# Peptide deformylase and a helical minibinder, one mutant at a time

The target was peptide deformylase from Acidaminococcus sp. CAG:542, possibly a single domain of it.

Target sequence: MIIDAGDGAGIREFVNPVLTDPVGEAVDSEGCLSVPDYEGEVKRAAQITVHFQDRKGDHYRLTADGLLARALQHECDHLEGVLFIDKAISLSAKPREGQE

Starting binder sequence: LYNQLKRAYNDKTNVIKSLLSERGKARIKGMSKMQKRNVRRMIRILKKLRRLMKKAKKNKKDKKLLRRIRRLSKRFVFYYMSAFF

In silico complex, binder last:
């Protein structure tokens, strides 16, 4: 799993990520490569802790917020076959142009 | 609200800076047409956000302006998620 959320660390790599300790709530707009025709408002934890490994197998823990926290929750759901459309509190079909 | 939007804007700026680096350019070159289009949308939205953030810095309590910034910020997040996930 690779994420660059602009948090100052650049591209982050997460091997075997596990999420714990959700705190707070945030709603934002989500899409995904697998669902090109829809946009959804999705509630996620505002802060979450990821337990993961690097490529060498060393273990790490990071408490994330903002865009990084959202991306982690979105991608970890994919590992369980869950899409944002399964969790959206509202869904909109994208305009035919697909530019929104 | 302004401080939240400013933090989110700084993160988005850093995402685009990373995409414009040598490593980021190589990553984009391997993307599909749809992914590249979504990245171009992110860049266009960031340019608009930059202008609006300048105005908001001068009037941090302008609710109409801050709501416009929030809407554009949500559009950026949509394209970001659609391009990479």
């Amino acid at each position: 799993m690779i994420i660059d959320a602009g948090d100052g660390a650049g591209i982050r790599e997460f091997v075997n990520p596990v999420l714990t300790d959700p705190v707070g709530e945030a709603v934002d707009s989500e899409g995904c490569l697998s669902v090109p025709d829809y946009e959804g408002e999705v509630k996620r934890a505002a802060q979450i802790t990821v337990h993961f490994q690097d490529r060498k197998g060393d273990h790490y823990r990071l408490t994330a917020d903002g865009l990084l926290a959202r991306a982690l929750q979105h991608e970890c759901d994919h590992l369980e076959g869950v899409l944002f459309i399964d969790k959206a509190i509202s869904l909109s079909a994208k305009p035919r142009e697909g530019q929104e | 609200l302004y401080n939240q939007l400013k933090r989110a804007y700084n993160d988005k700026t850093n995402v685009i800076k990373s995409l414009l680096s040598e490593r980021g350019k190589a990553r984009i070159k391997g993307m599909s047409k749809m992914q590249k289009r979504n990245v171009r949308r992110m860049i266009r939205i960031l340019k608009k956000l930059r202008r609006l953030m300048k105005k908001a810095k001068k009037n941090k309590k302008d609710k109409k302006l801050l709501r416009r910034i929030r809407r554009l910020s949500k559009r950026f997040v949509f394209y970001y998620m659609s391009a990479f996930f």

Every structure and every effect on binding described here was computed, not measured.

## 1. Alanine 83 to tyrosine

Binder Ala83 sat near the end of helix 4, where its small side chain just reached target Leu33. The change put a large aromatic ring there. Predicted affinity was much lower than for the starting design, which stayed the working design. Tyr83 found no lasting contact on the target, and nearby the binder's Phe78 lost its backbone-to-backbone hydrogen bond with target Ser29, while binder Met34 came away from target Pro36. The likely reason is size: the ring brought bulk without finding a partner.

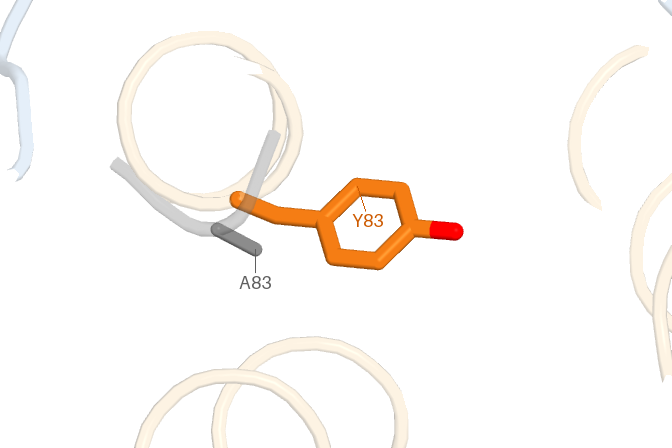
Alanine 83 to tyrosine, with the old side chain in gray and the new one in orange; no target residue (these are blue in the close-ups) is near enough to be drawn. Dashes in these pictures mark polar contacts in a single prediction; some don't hold up in repeat predictions, and the text doesn't count them.

## 2. Asparagine 14 to alanine

Asn14, on helix 1 of the binder, packed against target Gly6 and hydrogen-bonded to that glycine's backbone. Alanine kept the position small but removed the polar group. The mutant scored below the working design and was set aside. Ala14 still packed on Gly6, but the hydrogen bond was gone, which probably accounts for at least part of the drop.

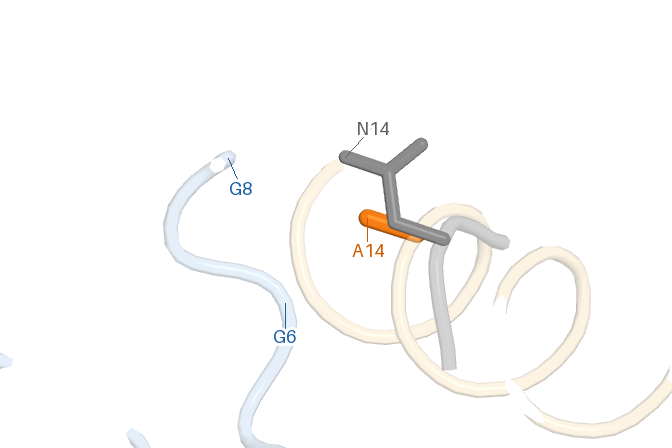
Asparagine 14 to alanine, shown with target Gly6 and Gly8.

## 3. Valine 15 to proline

One residue along helix 1, binder Val15 packed on target Ala5. Proline is also nonpolar, but it lacks the backbone NH that helices use for their internal hydrogen bonds. In silico the mutant underperformed the working design by a wide margin, so valine stayed. Pro15 made only marginal contact with target Ala5, Gly6 and Leu67. Binder Asp11 gained a hydrogen bond to the backbone of Leu67, but the one between the backbones of binder Phe78 and target Ser29 was lost. A disturbed helix 1 is the likeliest explanation.

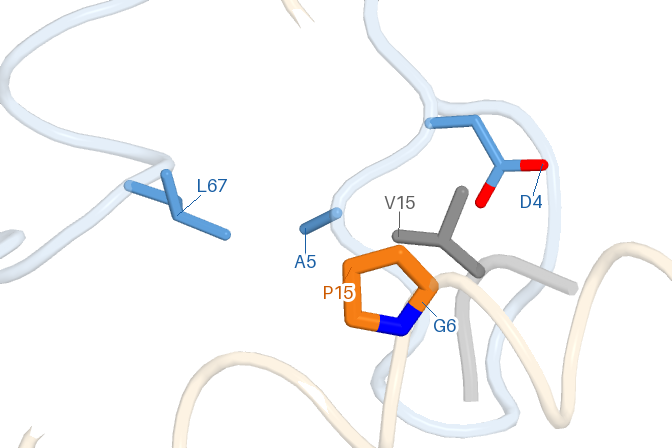
Valine 15 to proline, shown with target Asp4, Ala5, Gly6 and Leu67.

## 4. Methionine 81 to phenylalanine

Met81, on helix 4 of the binder, lay against target Glu30 and His74. The change replaced a flexible, nonpolar side chain with a flat aromatic one. The modelled interaction got stronger, and this mutant became the working design. Phe81 kept both earlier contacts and added target Gly31, Arg70 and Ala71. The backbone hydrogen bond between binder Phe78 and target Ser29 disappeared, yet the prediction still improved. The broader packing of the ring probably outweighed that loss.

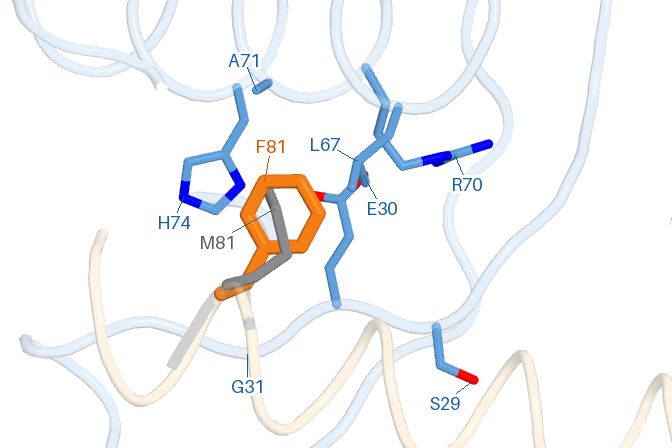
Methionine 81 to phenylalanine, shown with target Ser29, Glu30, Gly31, Leu67, Arg70, Ala71 and His74.

## 5. Asparagine 14 to glutamine

This mutant returned to binder Asn14, with its packing on target Gly6 and its hydrogen bond to the Gly6 backbone. Glutamine carries the same amide group on a side chain one carbon longer. Predicted affinity decreased, and asparagine was kept. Gln14 still packed on Gly6 but made no hydrogen bond, and binder Asp11 lost its own packing on that glycine. Since alanine had also lost the hydrogen bond and scored lower, the position seems to need both the amide and the shorter length.

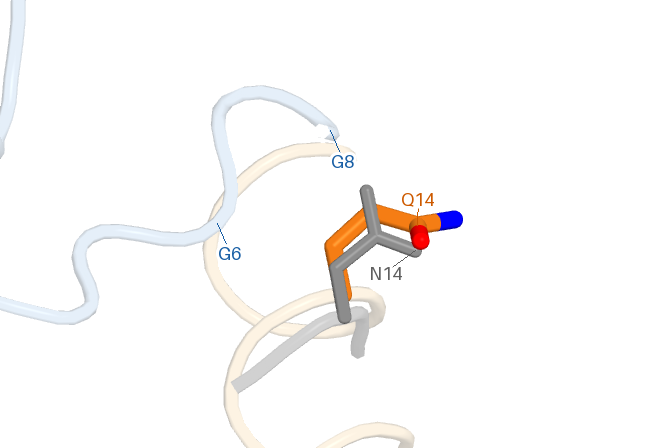
Asparagine 14 to glutamine, shown with target Gly6 and Gly8.

## 6. Arginine 23 to glutamine

Arg23, on helix 2 of the binder, packed against target Ile11. Glutamine is shorter and uncharged. The mutant scored level with the working design, which was left as it was. Gln23 packed on Ile11 just as the arginine had. With a nonpolar partner, the positive charge probably contributed little here.

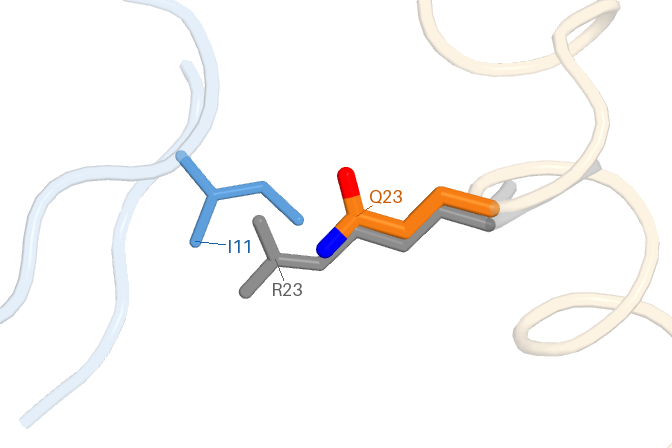
Arginine 23 to glutamine, shown with target Ile11.

## 7. Alanine 83 to leucine

Binder Ala83, still just within reach of target Leu33, was changed this time to a greasy side chain of middling size. The modelled interaction became much weaker, and alanine stayed. Leu83 made no lasting contact with the target, despite the nonpolar leucine nearby. Two helix 3 contacts also went: binder Met34 on target Pro36, and binder Gln35 on target Leu33. Tyrosine had failed to find a contact here too, so added bulk, polar or not, appears to be the problem.

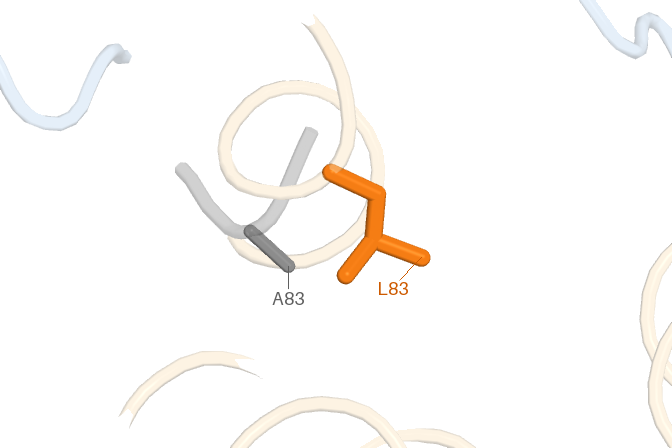
Alanine 83 to leucine, with no target residue near enough to be drawn.

## 8. Arginine 7 to lysine

At the start of helix 1, binder Arg7 formed a salt bridge with target Asp65. Lysine has a different head group but the same positive charge. There was no real difference in predicted affinity, and the working design kept its arginine. Lys7 formed the same salt bridge, which suggests that charge mattered more here than the exact shape of the group carrying it.

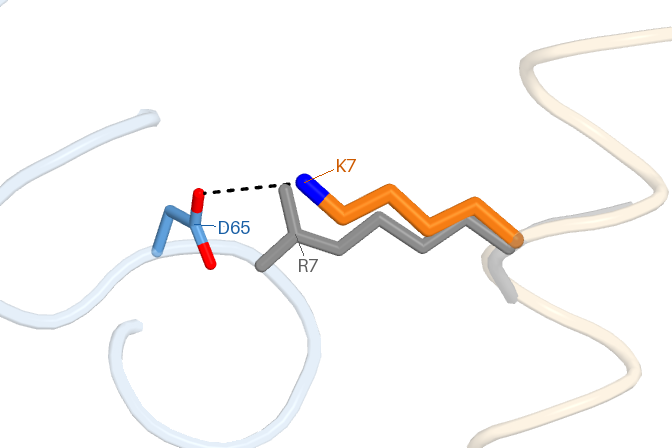
Arginine 7 to lysine, shown with target Asp65.

## 9. Asparagine 14 to glutamine, with tyrosine 80 to aspartate

Two changes were made together. Binder Asn14 held its hydrogen bond to the backbone of target Gly6. Binder Tyr80, on helix 4, hydrogen-bonded to the backbone of target Asp4 and packed on target Leu67. The double mutant fell far below the working design and was dropped. Neither new side chain could be placed reliably in the model, so there are no new contacts to read. Glutamine 14 alone had cost less against the same working design, so the aspartate probably added harm: it has no aromatic ring to set against Leu67.

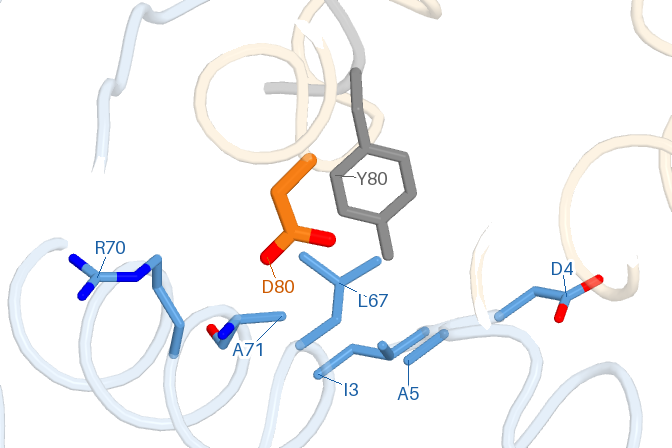
Tyrosine 80 to aspartate, laid onto the earlier design's pose, shown with target Ile3, Asp4, Ala5, Leu67, Arg70 and Ala71.

## 10. Phenylalanine 78 to serine

By now binder Phe78, on helix 4, packed on target Glu30, Gly31, Glu39 and Lys94. The change gave up a large aromatic ring for a small hydroxyl group. The mutant outperformed the working design in silico and replaced it. Ser78 packed on Glu39 and hydrogen-bonded to it. Around it, binder Ser82 gained a hydrogen bond to target Lys94, binder Tyr79 packed on the same lysine, and binder Arg75 packed on target Pro95. A small polar residue probably suited these charged neighbors better than a greasy ring.

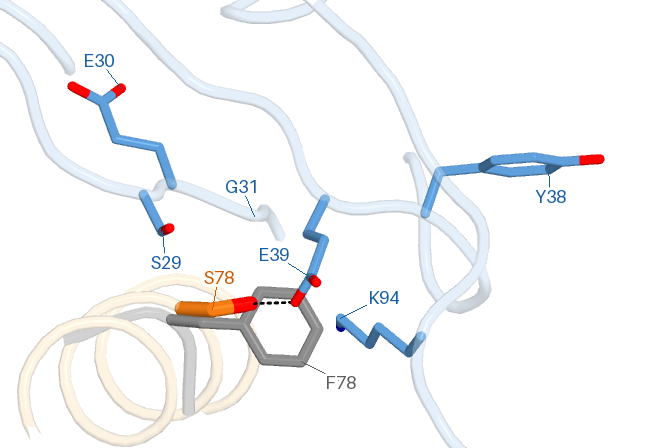
Phenylalanine 78 to serine, shown with target Ser29, Glu30, Gly31, Tyr38, Glu39 and Lys94.

## 11. Arginine 75 to aspartate, with tyrosine 79 to serine

Both residues lay on helix 4 of the binder. Arg75 packed on target Pro95, and Tyr79 packed on target Lys94 and Glu100. The pair of changes reversed a charge and removed an aromatic ring. Predicted affinity dropped sharply, and the working design was unchanged. Neither Asp75 nor Ser79 held a lasting contact, and binder Asp11 and Arg23 lost their packing on target Gly6 and Ile11. The loss of two large side chains' packing is a plausible cause, but the pair cannot show which change did more damage.

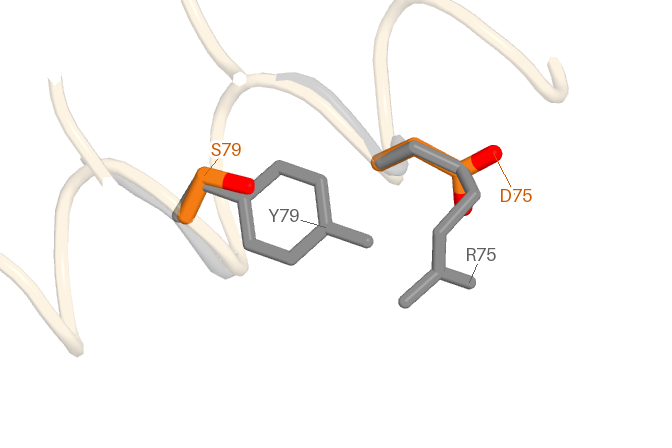
Arginine 75 to aspartate and tyrosine 79 to serine, with the old binder laid onto the new pose and no target residue near enough to be drawn.

## 12. Aspartate 11 to asparagine, with phenylalanine 85 to glutamine

Binder Asp11, on helix 1, packed on target Gly6. Phe85, the binder's last residue, sat in a loop against target Ile3, Ala71 and Glu75. One change removed a charge, and the other replaced an aromatic ring with an amide. The mutant scored far below the working design and went no further. Neither new side chain had a reliable position in the model. Losing the nonpolar ring beside Ile3 and Ala71 may have hurt, though the share due to Asn11 remains unknown.

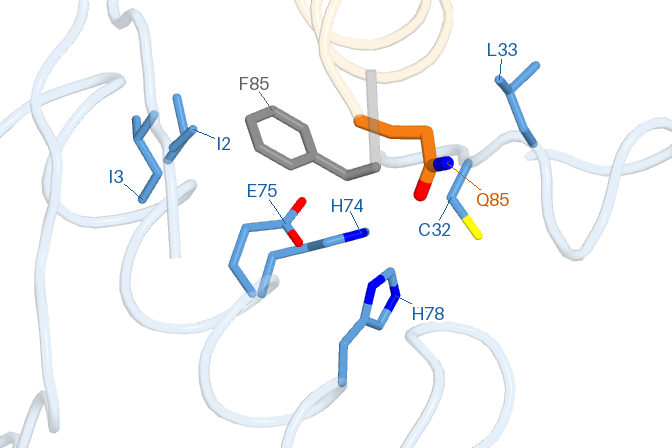
Phenylalanine 85 to glutamine, shown with target Ile2, Ile3, Cys32, Leu33, His74, Glu75 and His78.

## 13. Asparagine 38 to tyrosine

Asn38, on helix 3 of the binder, came only just within reach of target Lys94. Tyrosine offered a longer, aromatic side chain that still had a hydroxyl group. Predicted affinity hardly moved, and asparagine was retained. Tyr38 hydrogen-bonded to the backbone of target Pro36 and packed on Lys94, so it touched more of the target than Asn38 had. The contacts alone do not explain why that brought no benefit.

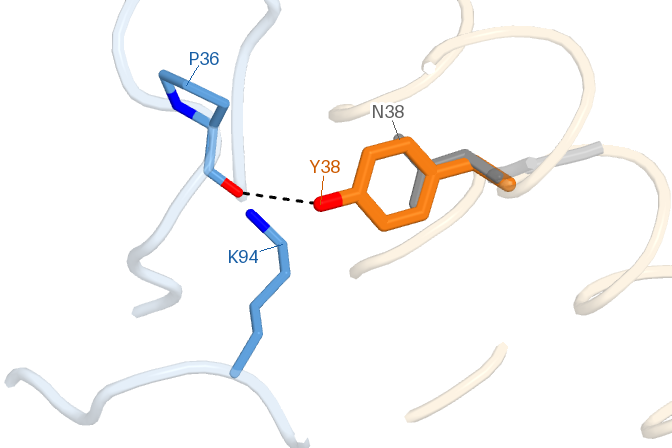
Asparagine 38 to tyrosine, shown with target Pro36 and Lys94.

## 14. Phenylalanine 81 to isoleucine

Binder Phe81, brought in by an earlier mutant, packed on target Glu30, Gly31, Leu67, Arg70, Ala71 and His74. Isoleucine is nonpolar too, but smaller and not aromatic. The modelled interaction weakened greatly, and phenylalanine stayed. Ile81 could not be placed with confidence. It probably could not fill the space the ring had covered; methionine, a longer side chain, had at least held on to Glu30 and His74.

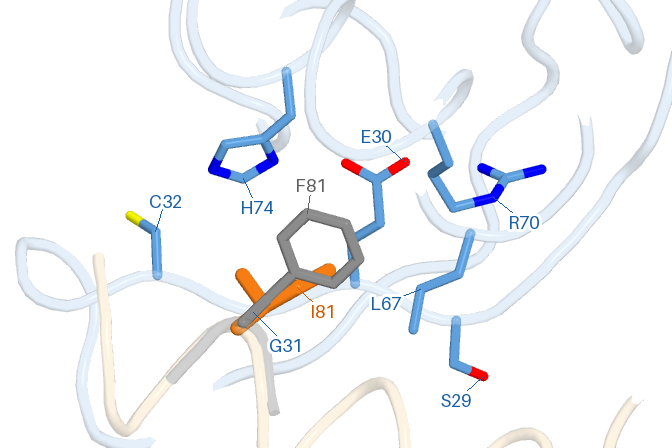
Phenylalanine 81 to isoleucine, laid onto the earlier design's pose, shown with target Ser29, Glu30, Gly31, Cys32, Leu67, Arg70 and His74.

## 15. Arginine 75 to glutamine, with phenylalanine 85 to leucine

Binder Arg75 packed on target Pro95, and binder Phe85 on target Ile3, Ala71 and Glu75. These changes removed the charge at one site and the aromatic ring at the other. The mutant scored lower than the working design, which was kept. Gln75 made no lasting contact. Leu85 still packed on Ala71 and Glu75 but no longer on Ile3. Elsewhere, binder Arg37 gained packing on target Glu97, while binder Tyr79 lost its packing on target Lys94. The smaller leucine probably covered less surface, but the two effects cannot be separated.

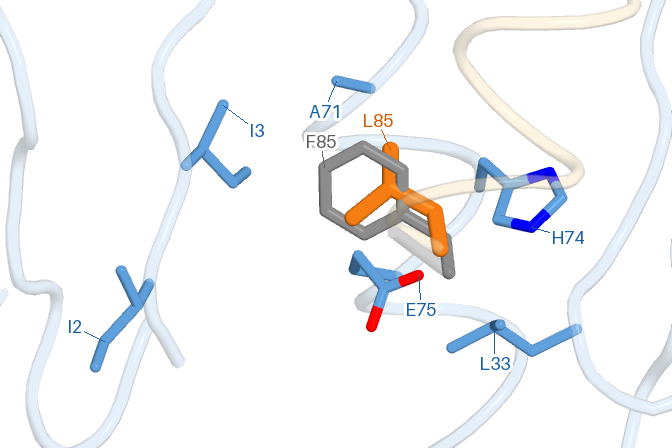
Phenylalanine 85 to leucine, shown with target Ile2, Ile3, Leu33, Ala71, His74 and Glu75.

## 16. Lysine 12 to phenylalanine, with arginine 41 to glycine

Binder Lys12, on helix 1, had no lasting contact with the target. Binder Arg41, on helix 3, formed a salt bridge with target Glu100. One change introduced an aromatic ring, and the other removed a charged side chain altogether. Predicted affinity increased, and the double mutant became the working design. Phe12 packed on target Leu67, a sensible match of nonpolar groups. Gly41 was left at the edge of Glu100, but binder Arg40 formed a salt bridge with target Glu97 and binder Arg37 packed on it. How much each change contributed is unresolved.

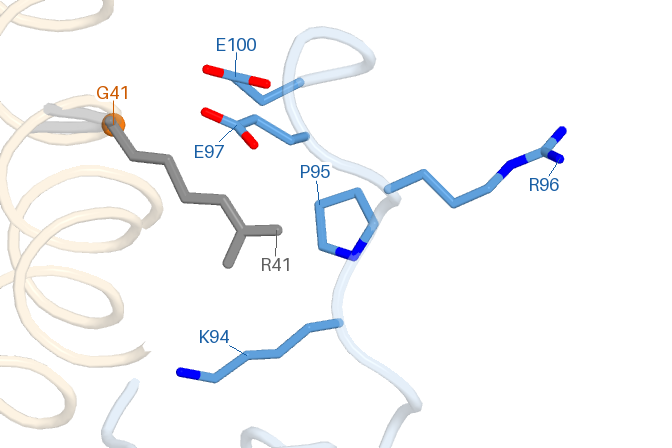
Arginine 41 to glycine, shown with target Lys94, Pro95, Arg96, Glu97 and Glu100.

## The final design

That double mutant was the best design overall, with a predicted affinity far higher than the starting design's. It carried four changes: Phe12, Gly41, Ser78 and Phe81.

Final binder sequence: LYNQLKRAYNDFTNVIKSLLSERGKARIKGMSKMQKRNVRGMIRILKKLRRLMKKAKKNKKDKKLLRRIRRLSKRFVSYYFSAFF

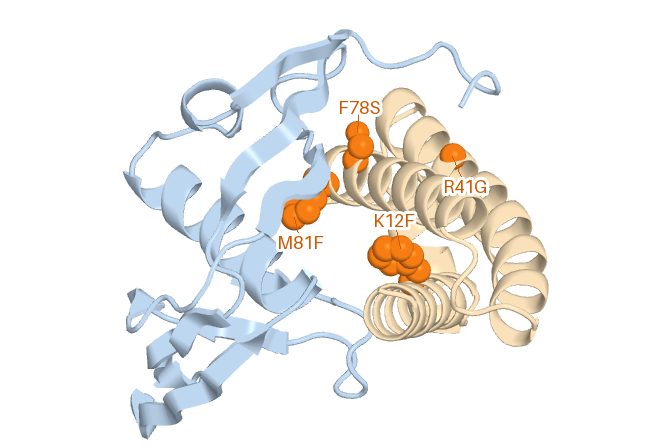
The whole final complex, with the target in pale blue, the binder in pale orange and the side chains that differ from the start as orange spheres.

## What this target wants from a binder

The predictions favored a binder whose helices 1 and 4 carry most of the contact, with positive charges from helix 3 at the edge. The clearest preference was for an aromatic ring at binder position 81, against target Glu30, Gly31, Arg70, Ala71 and His74: phenylalanine scored above methionine, and isoleucine far below phenylalanine. Position 78, close by, favored a small polar serine facing target Glu39. Position 83 was best left as alanine, since both larger side chains scored much lower.

On helix 1, position 14 favored asparagine, whose hydrogen bond to the backbone of target Gly6 was lost with both alanine and glutamine. Valine suited position 15, and proline is best avoided there. Position 7 called for a positive charge facing target Asp65, from arginine or lysine alike.

Other lessons are less certain because changes came in pairs. Keeping the aromatic residues at 79, 80 and 85 and the arginine at 75 looks prudent, since every mutant that altered them scored lower, but none of those changes was tried alone. Phenylalanine at 12 and glycine at 41 were favored only as a pair. In the final model, binder Arg40 and Arg44 formed salt bridges with target Glu97, and Arg44 also with Glu100, which suggests keeping positive charge near that acidic edge. Positions 23 and 38 tolerated the single change tried at each, so they look like freer places to vary.